# Shaping a nanobody against an AMP-binding protein

The target is an AMP-binding protein from Enterobacteriaceae, and the sequence used here may be just one domain of it. The site is mostly helical with adjoining loops, and it mixes hydrophobic side chains, charged groups and exposed backbone.

Target sequence: DAVERVARYLRQQGIGRGQVVGIIAEHSAQTVMVIYGILRCGAAFLPLNPALPTTRLYAMCRKAQVAHILYDPAMHELTQALALPASSLLQALATSALARE

Starting binder, a 126-residue nanobody: QVQLVESGGGLVQAGGSLRLSCAASGNIYNIDAMGWYRQTPGSQRELVATIRSKKFGEAGNTNYVDSVKGRFTISGDNAKNTVYLQMSSLKPEDTAVYYCNLIDDLPRADELYHYWGQGTQVTVSS

Here is the predicted structure of the unmutated complex.
């Protein structure tokens, strides 16, 4: 289940209750599953519109205390400028448990 | 007019340690954050670690990408405008050019300036 995989991935990154995850992605069914995964791990999400100036996106992340960004691979350069831990949506969706049992 | 000078890179065997330093000088108004990024040939530059200068509160002062958590430690010396990256338990996949980054929070609220160093090579042999 994509939702559970994303939630598991985020927990492995130390993300959960009381934290905010930024999303830089196109509207899609995949993005919806990622959002539910964020909620499933107890975190809140913050949509980051890539059409906004980078300085504004940076300020939004500071105000919300974003802990991690999930992004479409095409947005790598923009995401890098925000200076926060980040992973592509594909990485989060492809995750099995990092610690194998 | 902001200059970032990295040092401490080099060749090290897997399992070893290195300490990177980055000293900032010039007309720095208000450092919001400093950090380290790395890049391998054929790949995009990626964040390694950041530390927020003048951070208040307990949480969010440092951030690390998952692949280095527990192995790398970022720290700063505000009196020297210097950031350090202590790298331990190094792996061949840590091989990259490491770039220092500084974000200066200028007095005009609509301006945010990223400054970059020239990079220092870290090579981890197996």
């Amino acid at each position: 289940d994509a939702v559970e995989r994303v939630a598991r991935y985020l927990r492995q990154q130390g993300i959960g209750r009381g934290q905010v995850v930024g999303i830089i992605a196109e509207h899609s069914a995949q993005t919806v599953m990622v959002i539910y995964g964020i909620l499933r791990c107890g975190a809140a999400f913050l949509p980051l519109n890539p059409a906004l100036p980078t300085t504004r996106l940076y300020a939004m992340c500071r105000k919300a205390q974003v802990a991690h960004i999930l992004y479409d691979p095409a947005m790598h350069e923009l995401t890098q400028a925000l200076a926060l831990p980040a992973s592509s949506l594909l990485q989060a969706l492809a995750t099995s448990a990092l610690a194998r049992e | 007019q902001v200059q970032l000078v990295e040092s401490g890179g080099g060749l090290v065997q897997a399992g070893g340690s290195l300490r990177l330093s980055c000293a900032a000088s010039g007309n720095i108004y208000n450092i919001d954050a400093m950090g380290w990024y790395r890049q391998t040939p054929g790949s995009q530059r990626e964040l390694v670690a950041t530390i927020r200068s003048k951070k208040f509160g307990e949480a969010g002062n440092t951030n690390y990408v998952d692949s280095v958590k527990g192995r790398f430690t970022i720290s700063g010396d505000n009196a020297k405008n210097t950031v350090y990256l202590q790298m331990s338990s190094l792996k061949p996949e840590d091989t990259a050019v490491y770039y220092c980054n500084l974000i200066d929070d200028l007095p005009r609220a609509d301006e945010l300036y990223h400054y970059w160093g020239q990079g220092t090579q870290v090579t981890v042999s197996s």

At the start, the nanobody's three variable loops (CDR1, CDR2 and CDR3) gather around target T55, Y58, R62 and A81, while its framework meets target Q13, H76, Q80, L84 and P85. Every structure and binding outcome here is computed, and none is measured. Each step modifies the baseline, meaning the best design so far.

## CDR3 and its neighbours

The first step is H114Y, in CDR3. The histidine rests against target A81 and hydrogen-bonds to its backbone. With H114Y in place, predicted binding is weaker than for the baseline. No reliable pose emerges, so the reason is a guess: tyrosine may be too long to reproduce that bond.

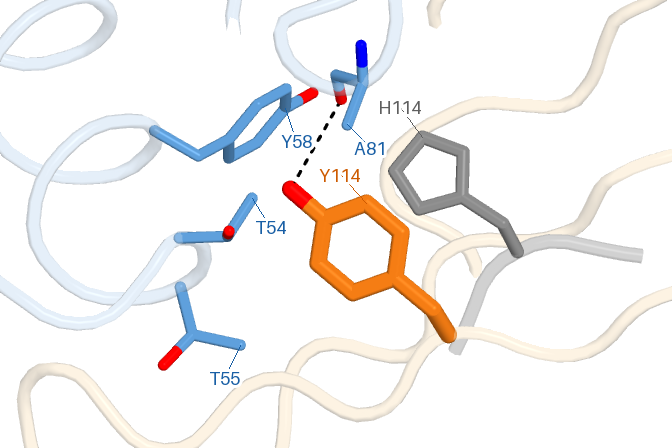
H114Y near target T54, T55, Y58 and A81, with the old side chain gray, the new one orange and target residues blue. These views use one predicted model apiece and draw its polar contacts as dashes; the text follows the consensus of the predictions, so the two can differ.

Next, K55F and L112K come together. Binder K55 grazes target Q65, while binder L112 lies against target T55 and Y58. Predicted affinity falls far below the baseline's, and the binder cannot be placed with confidence. Putting a charge where leucine packed is a plausible cause, though K55F may contribute.

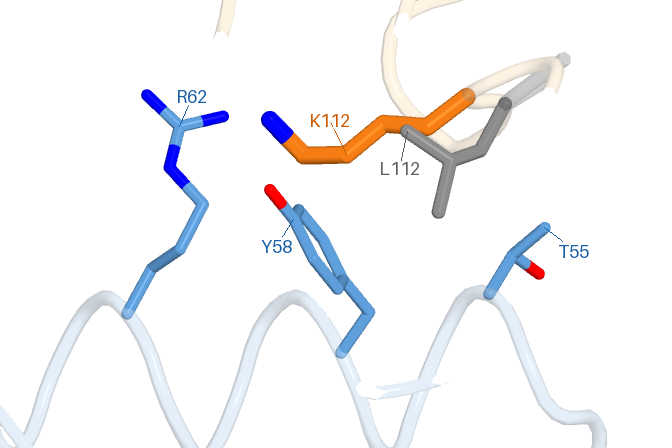
L112K, overlaid on the earlier pose, beside target T55, Y58 and R62.

D32E lengthens a CDR1 acid that packs against target Y58, hydrogen-bonds to it and forms a salt bridge with target R62. The change is predicted to preserve affinity, and the baseline keeps D32. Glutamate makes the same contacts, suggesting that either acid serves. Nearby, binder R52 and F56 pick up target Y58 as binder I103 lets go.

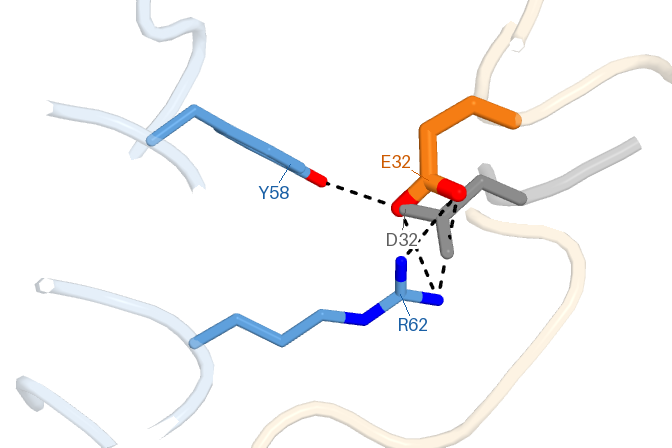
D32E with target Y58 and R62.

D110V is now paired with L112K. Binder D110 only brushes target T55, and L112 sits against target T55 and Y58. The pair is likely a major setback, with no trustworthy pose. Both lysine variants fare alike, which casts suspicion on L112K without isolating it.

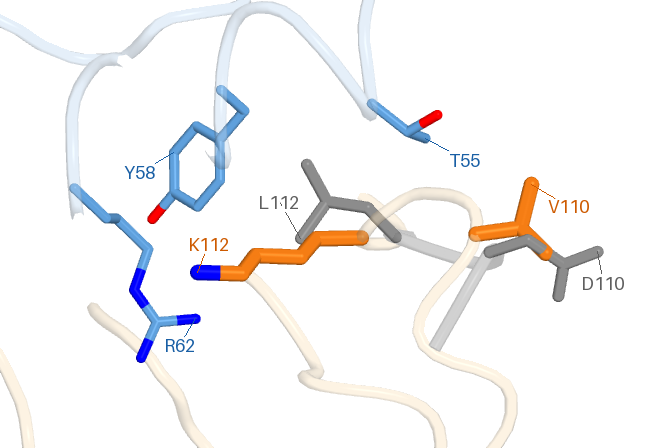
D110V and L112K, overlaid on the earlier pose, near target T55, Y58 and R62.

## The loops around target Y58

Y29R changes a CDR1 tyrosine that has no stable contact with the target. After Y29R, the binder is predicted to bind tighter, and this becomes the baseline. The arginine makes no stable contact either, but binder D110 gains a salt bridge to target R56. The effect seems indirect, and the contacts do not show how it arises.

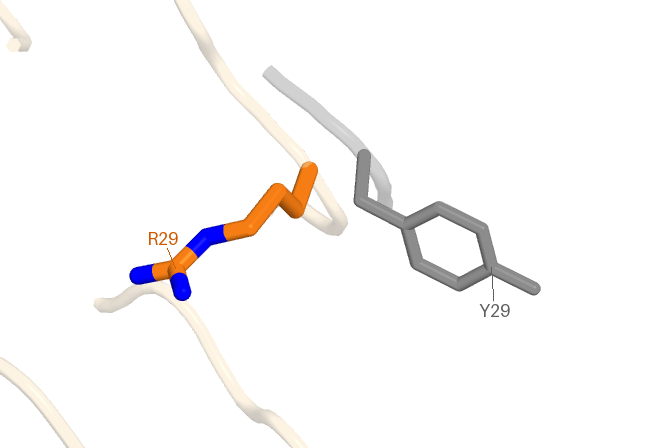
Y29R, with no target residue close enough to draw.

D105W follows in CDR3. The aspartate paired with target R62 in the starting design, but has no lasting contact in the current baseline. With D105W in place, modelled binding is stronger, and the change is kept. Tryptophan lies across target Y58, A59 and R62. Its broad ring probably suits the nonpolar surface formed by a tyrosine ring, an alanine methyl and an arginine's carbon stalk.

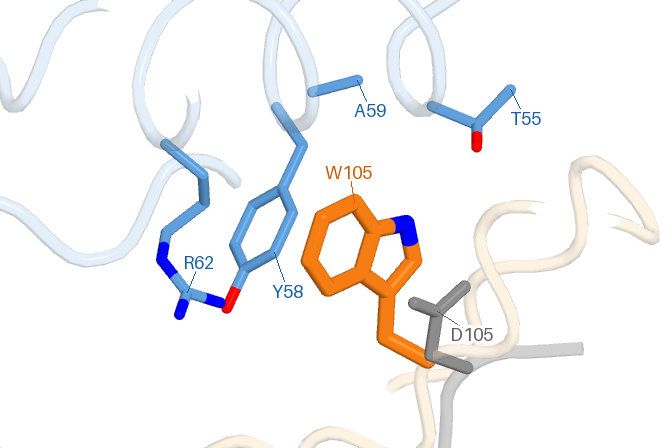
D105W with target T55, Y58, A59 and R62.

E58T alters a glutamate in the binder's CDR2 that does not consistently touch the target. Computed affinity holds level, and the baseline stands. Threonine is equally uninvolved, so this position probably matters little to the interface.

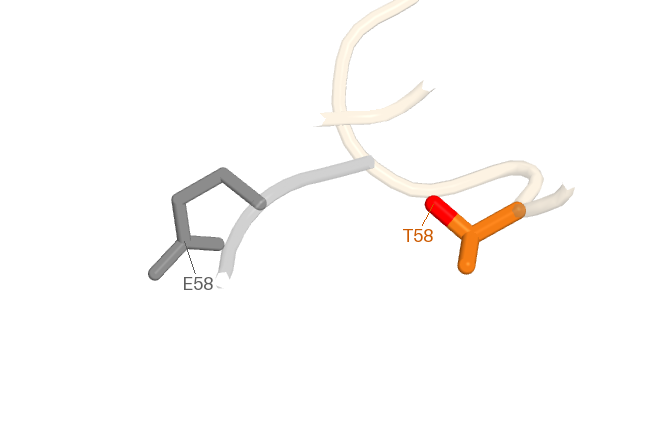
E58T, with the old binder overlaid on the new pose and no target residue near enough to show.

I103M replaces a CDR3 isoleucine that leans on target Y58. Compared with the baseline, it is predicted to reduce affinity. Methionine still reaches Y58, and binder R52 gains a hydrogen bond there, but binder Y37, D110 and L112 lose contacts with target Q80, T55 and T54, respectively. The more flexible side chain may seat the binder differently.

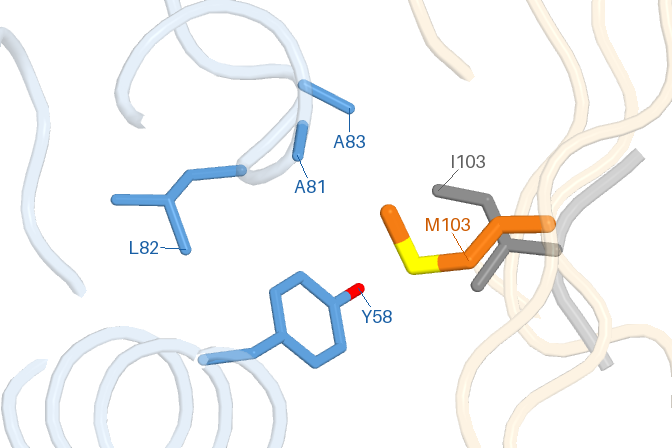
I103M among target Y58, A81, L82 and A83.

## CDR3 along the helices

H114P returns to the histidine that touches target A81 and bonds to its backbone. It is likely a large step backward. Proline makes no steady contact, cannot donate a hydrogen bond and may distort the loop. Together with H114Y, this suggests that histidine's size and bonding geometry both fit here.

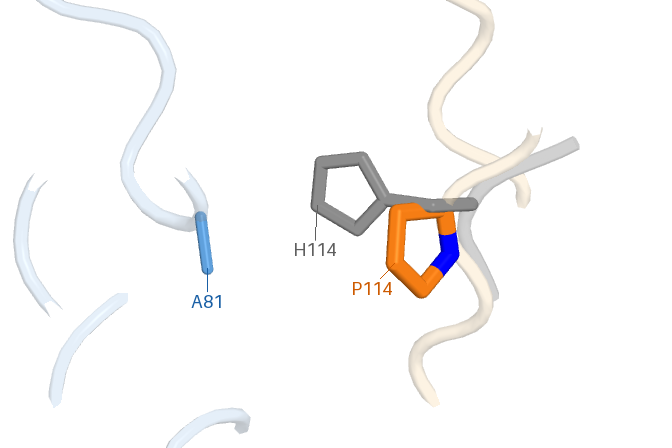
H114P beside target A81.

W105F shrinks the ring that covers target Y58, A59 and R62. After W105F, the binder is expected to bind as before, and tryptophan stays. Phenylalanine keeps Y58 and A59 but not R62, while binder D110 loses a hydrogen bond to target T55. Covering Y58 and A59 may be this position's main job.

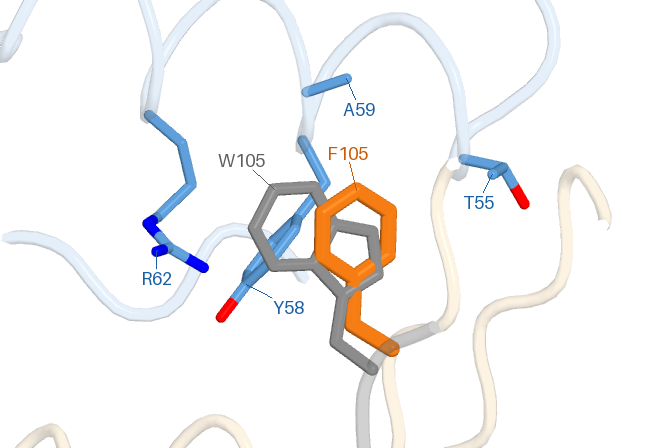
W105F with target T55, Y58, A59 and R62.

E111T removes a CDR3 charge that just skims target T55. With E111T in place, predicted binding is about the same, and the change is not adopted. Threonine skims T55 too. Binder D110 loses its bond to that residue and binder L112 slips off target T54, so these peripheral contacts appear dispensable here.

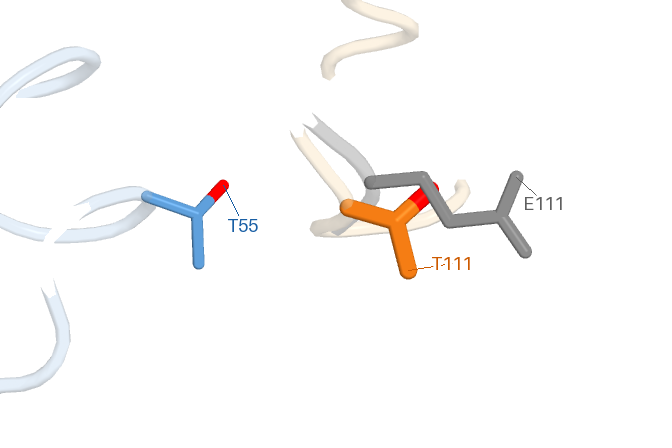
E111T next to target T55.

## CDR1 and CDR2 near target R62 and A83

D32H and R52T arrive together. Binder D32 bonds to target Y58 and pairs with target R62, while binder R52 presses against that same arginine despite their like charges. Predicted affinity drops sharply from the baseline. Histidine keeps the Y58 bond and touches R62, but the salt bridge is gone, and threonine makes no lasting contact. Either loss could be responsible.

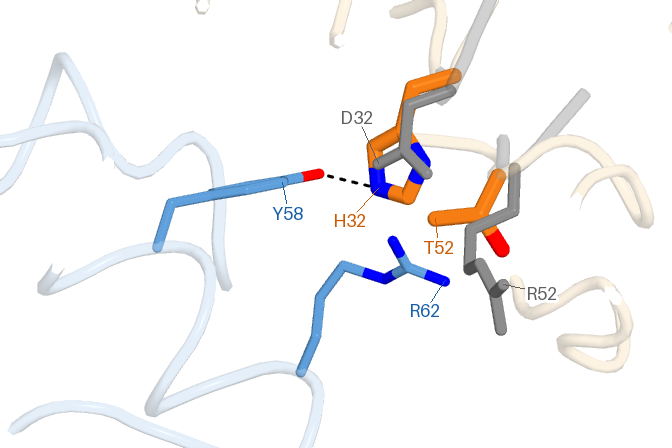
D32H and R52T facing target Y58 and R62.

The next pair is I31L and R52W. Binder I31 has no stable target contact, and R52 still holds its positive charge beside target R62. The pair is predicted to enhance affinity, and both changes join the baseline. Leucine stays out of contact, while tryptophan packs against target Y58, R62, A83 and L84. Binder T50 gains a hydrogen bond to the backbone of A83, and binder F56 reaches target Q65 and L84. Trading repulsion for broad packing is a reasonable explanation, though the two changes are not tested separately.

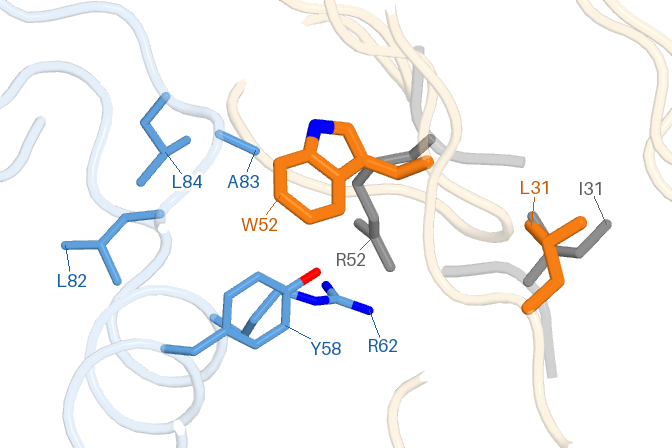
I31L and R52W with target Y58, R62, A83 and L84.

T50I replaces the CDR2 threonine now bonded to the backbone of target A83. It is likely a setback. Isoleucine hardly reaches A83, and binder D110 loses its bond to target T55. The missing hydroxyl probably matters, since a hydrocarbon side chain cannot hydrogen-bond to backbone.

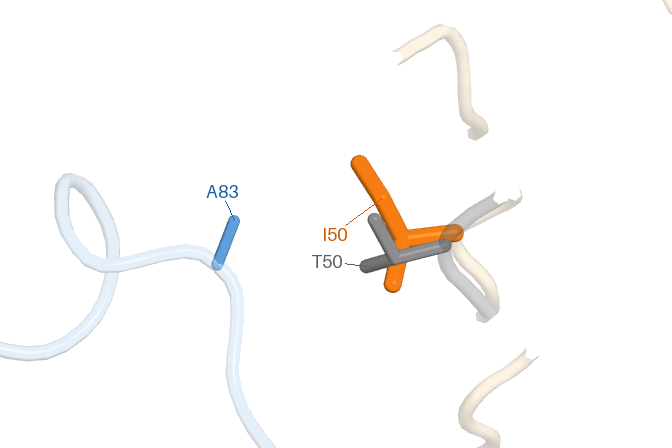
T50I beside target A83.

## Either side of target Y58

I103V and L112I reshape two CDR3 side chains. Binder I103 touches target Y58, and L112 spans target T54, T55 and Y58. After these changes, the binder is predicted to bind more loosely. Both new residues still meet Y58, but position 112 loses T54, and binder W52 comes off target Y58 and A83. Even conservative swaps can apparently disturb packing in another loop.

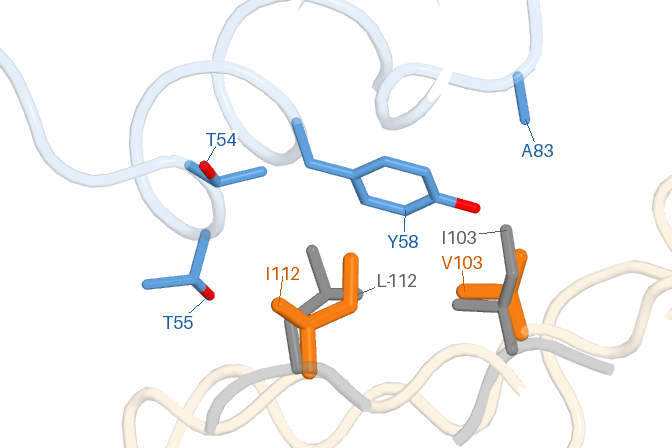
I103V and L112I near target T54, T55, Y58 and A83.

D32I comes with W52V. The aspartate bonds to target Y58 and R62, and the tryptophan covers both, along with target A83 and L84. With the pair in place, computed binding is far weaker than for the baseline. There is no dependable pose to inspect, but isoleucine cannot form a salt bridge and valine offers much less surface, so both may hurt.

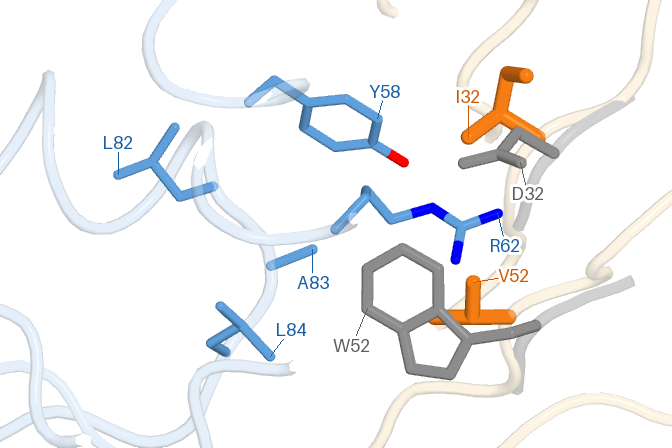
D32I and W52V, overlaid on the earlier pose, with target Y58, R62, A83 and L84.

T50D and L112R introduce two charges. Binder T50 bonds to the backbone of target A83, and L112 rests on target T54, T55 and Y58. Predicted affinity is greatly diminished, and the binder finds no convincing placement. This echoes the earlier pairs with a positive charge at 112, although aspartate, which cannot donate a hydrogen bond as threonine can, may share the blame.

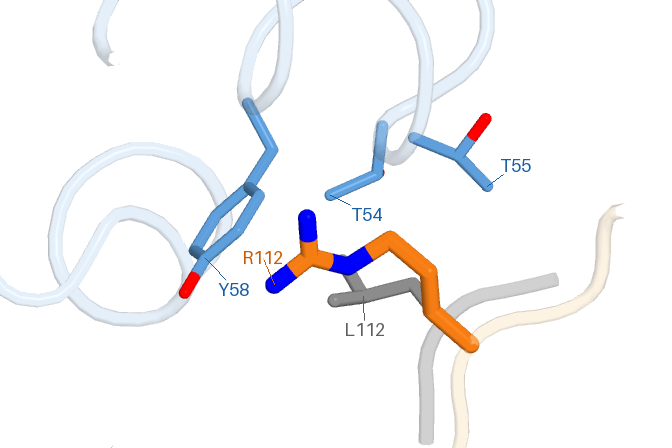
L112R, overlaid on the earlier pose, against target T54, T55 and Y58.

W52L puts leucine in place of the ring that touches target Y58, R62, A83 and L84. Compared with the baseline, it is predicted to reduce affinity. Leucine retains only R62, and binder F56 loses target R62 and Q65. Being hydrophobic seems insufficient here without tryptophan's reach.

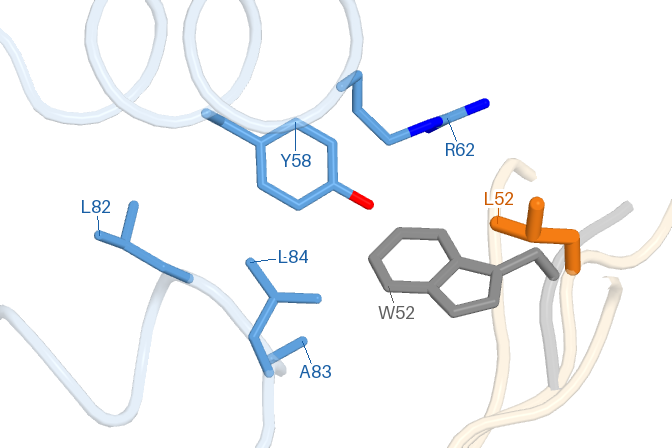
W52L with target Y58, R62, A83 and L84.

## The whole interface

The best design carries Y29R, I31L, R52W and D105W. It is predicted to bind far better than the starting nanobody, and its interface is modelled with confidence.

Final sequence: QVQLVESGGGLVQAGGSLRLSCAASGNIRNLDAMGWYRQTPGSQRELVATIWSKKFGEAGNTNYVDSVKGRFTISGDNAKNTVYLQMSSLKPEDTAVYYCNLIDWLPRADELYHYWGQGTQVTVSS

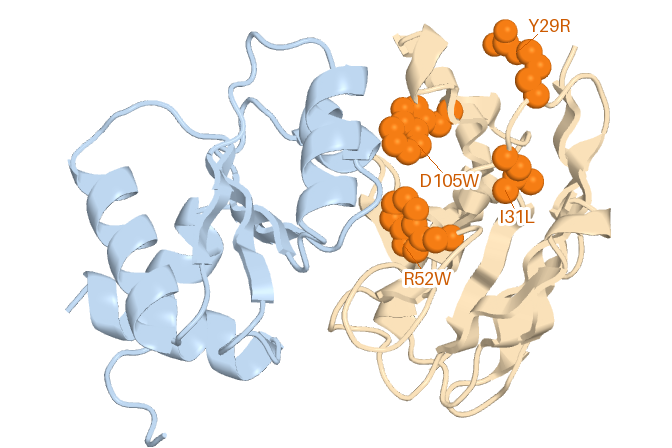
The final complex, with the target pale blue, the binder pale orange and side chains that differ from the start as orange spheres.

The predictions favor a binder that surrounds target Y58 and R62 with well-fitted side chains. On the binder, that means tryptophan at 52, an aromatic ring at 105, an acid at 32, isoleucine at 103 and leucine at 112. They also favor histidine at 114 and threonine at 50, which bond to the target's backbone at A81 and A83. Arginine at binder position 29 helps for reasons that remain unclear, while binder positions 58 and 111 tolerate threonine.

The predictions argue against shrinking binder residue 52, reshaping 103 or giving up those backbone bonds. They also disfavor a positive charge at 112 and loss of the acid at 32, though both warnings rest on paired changes.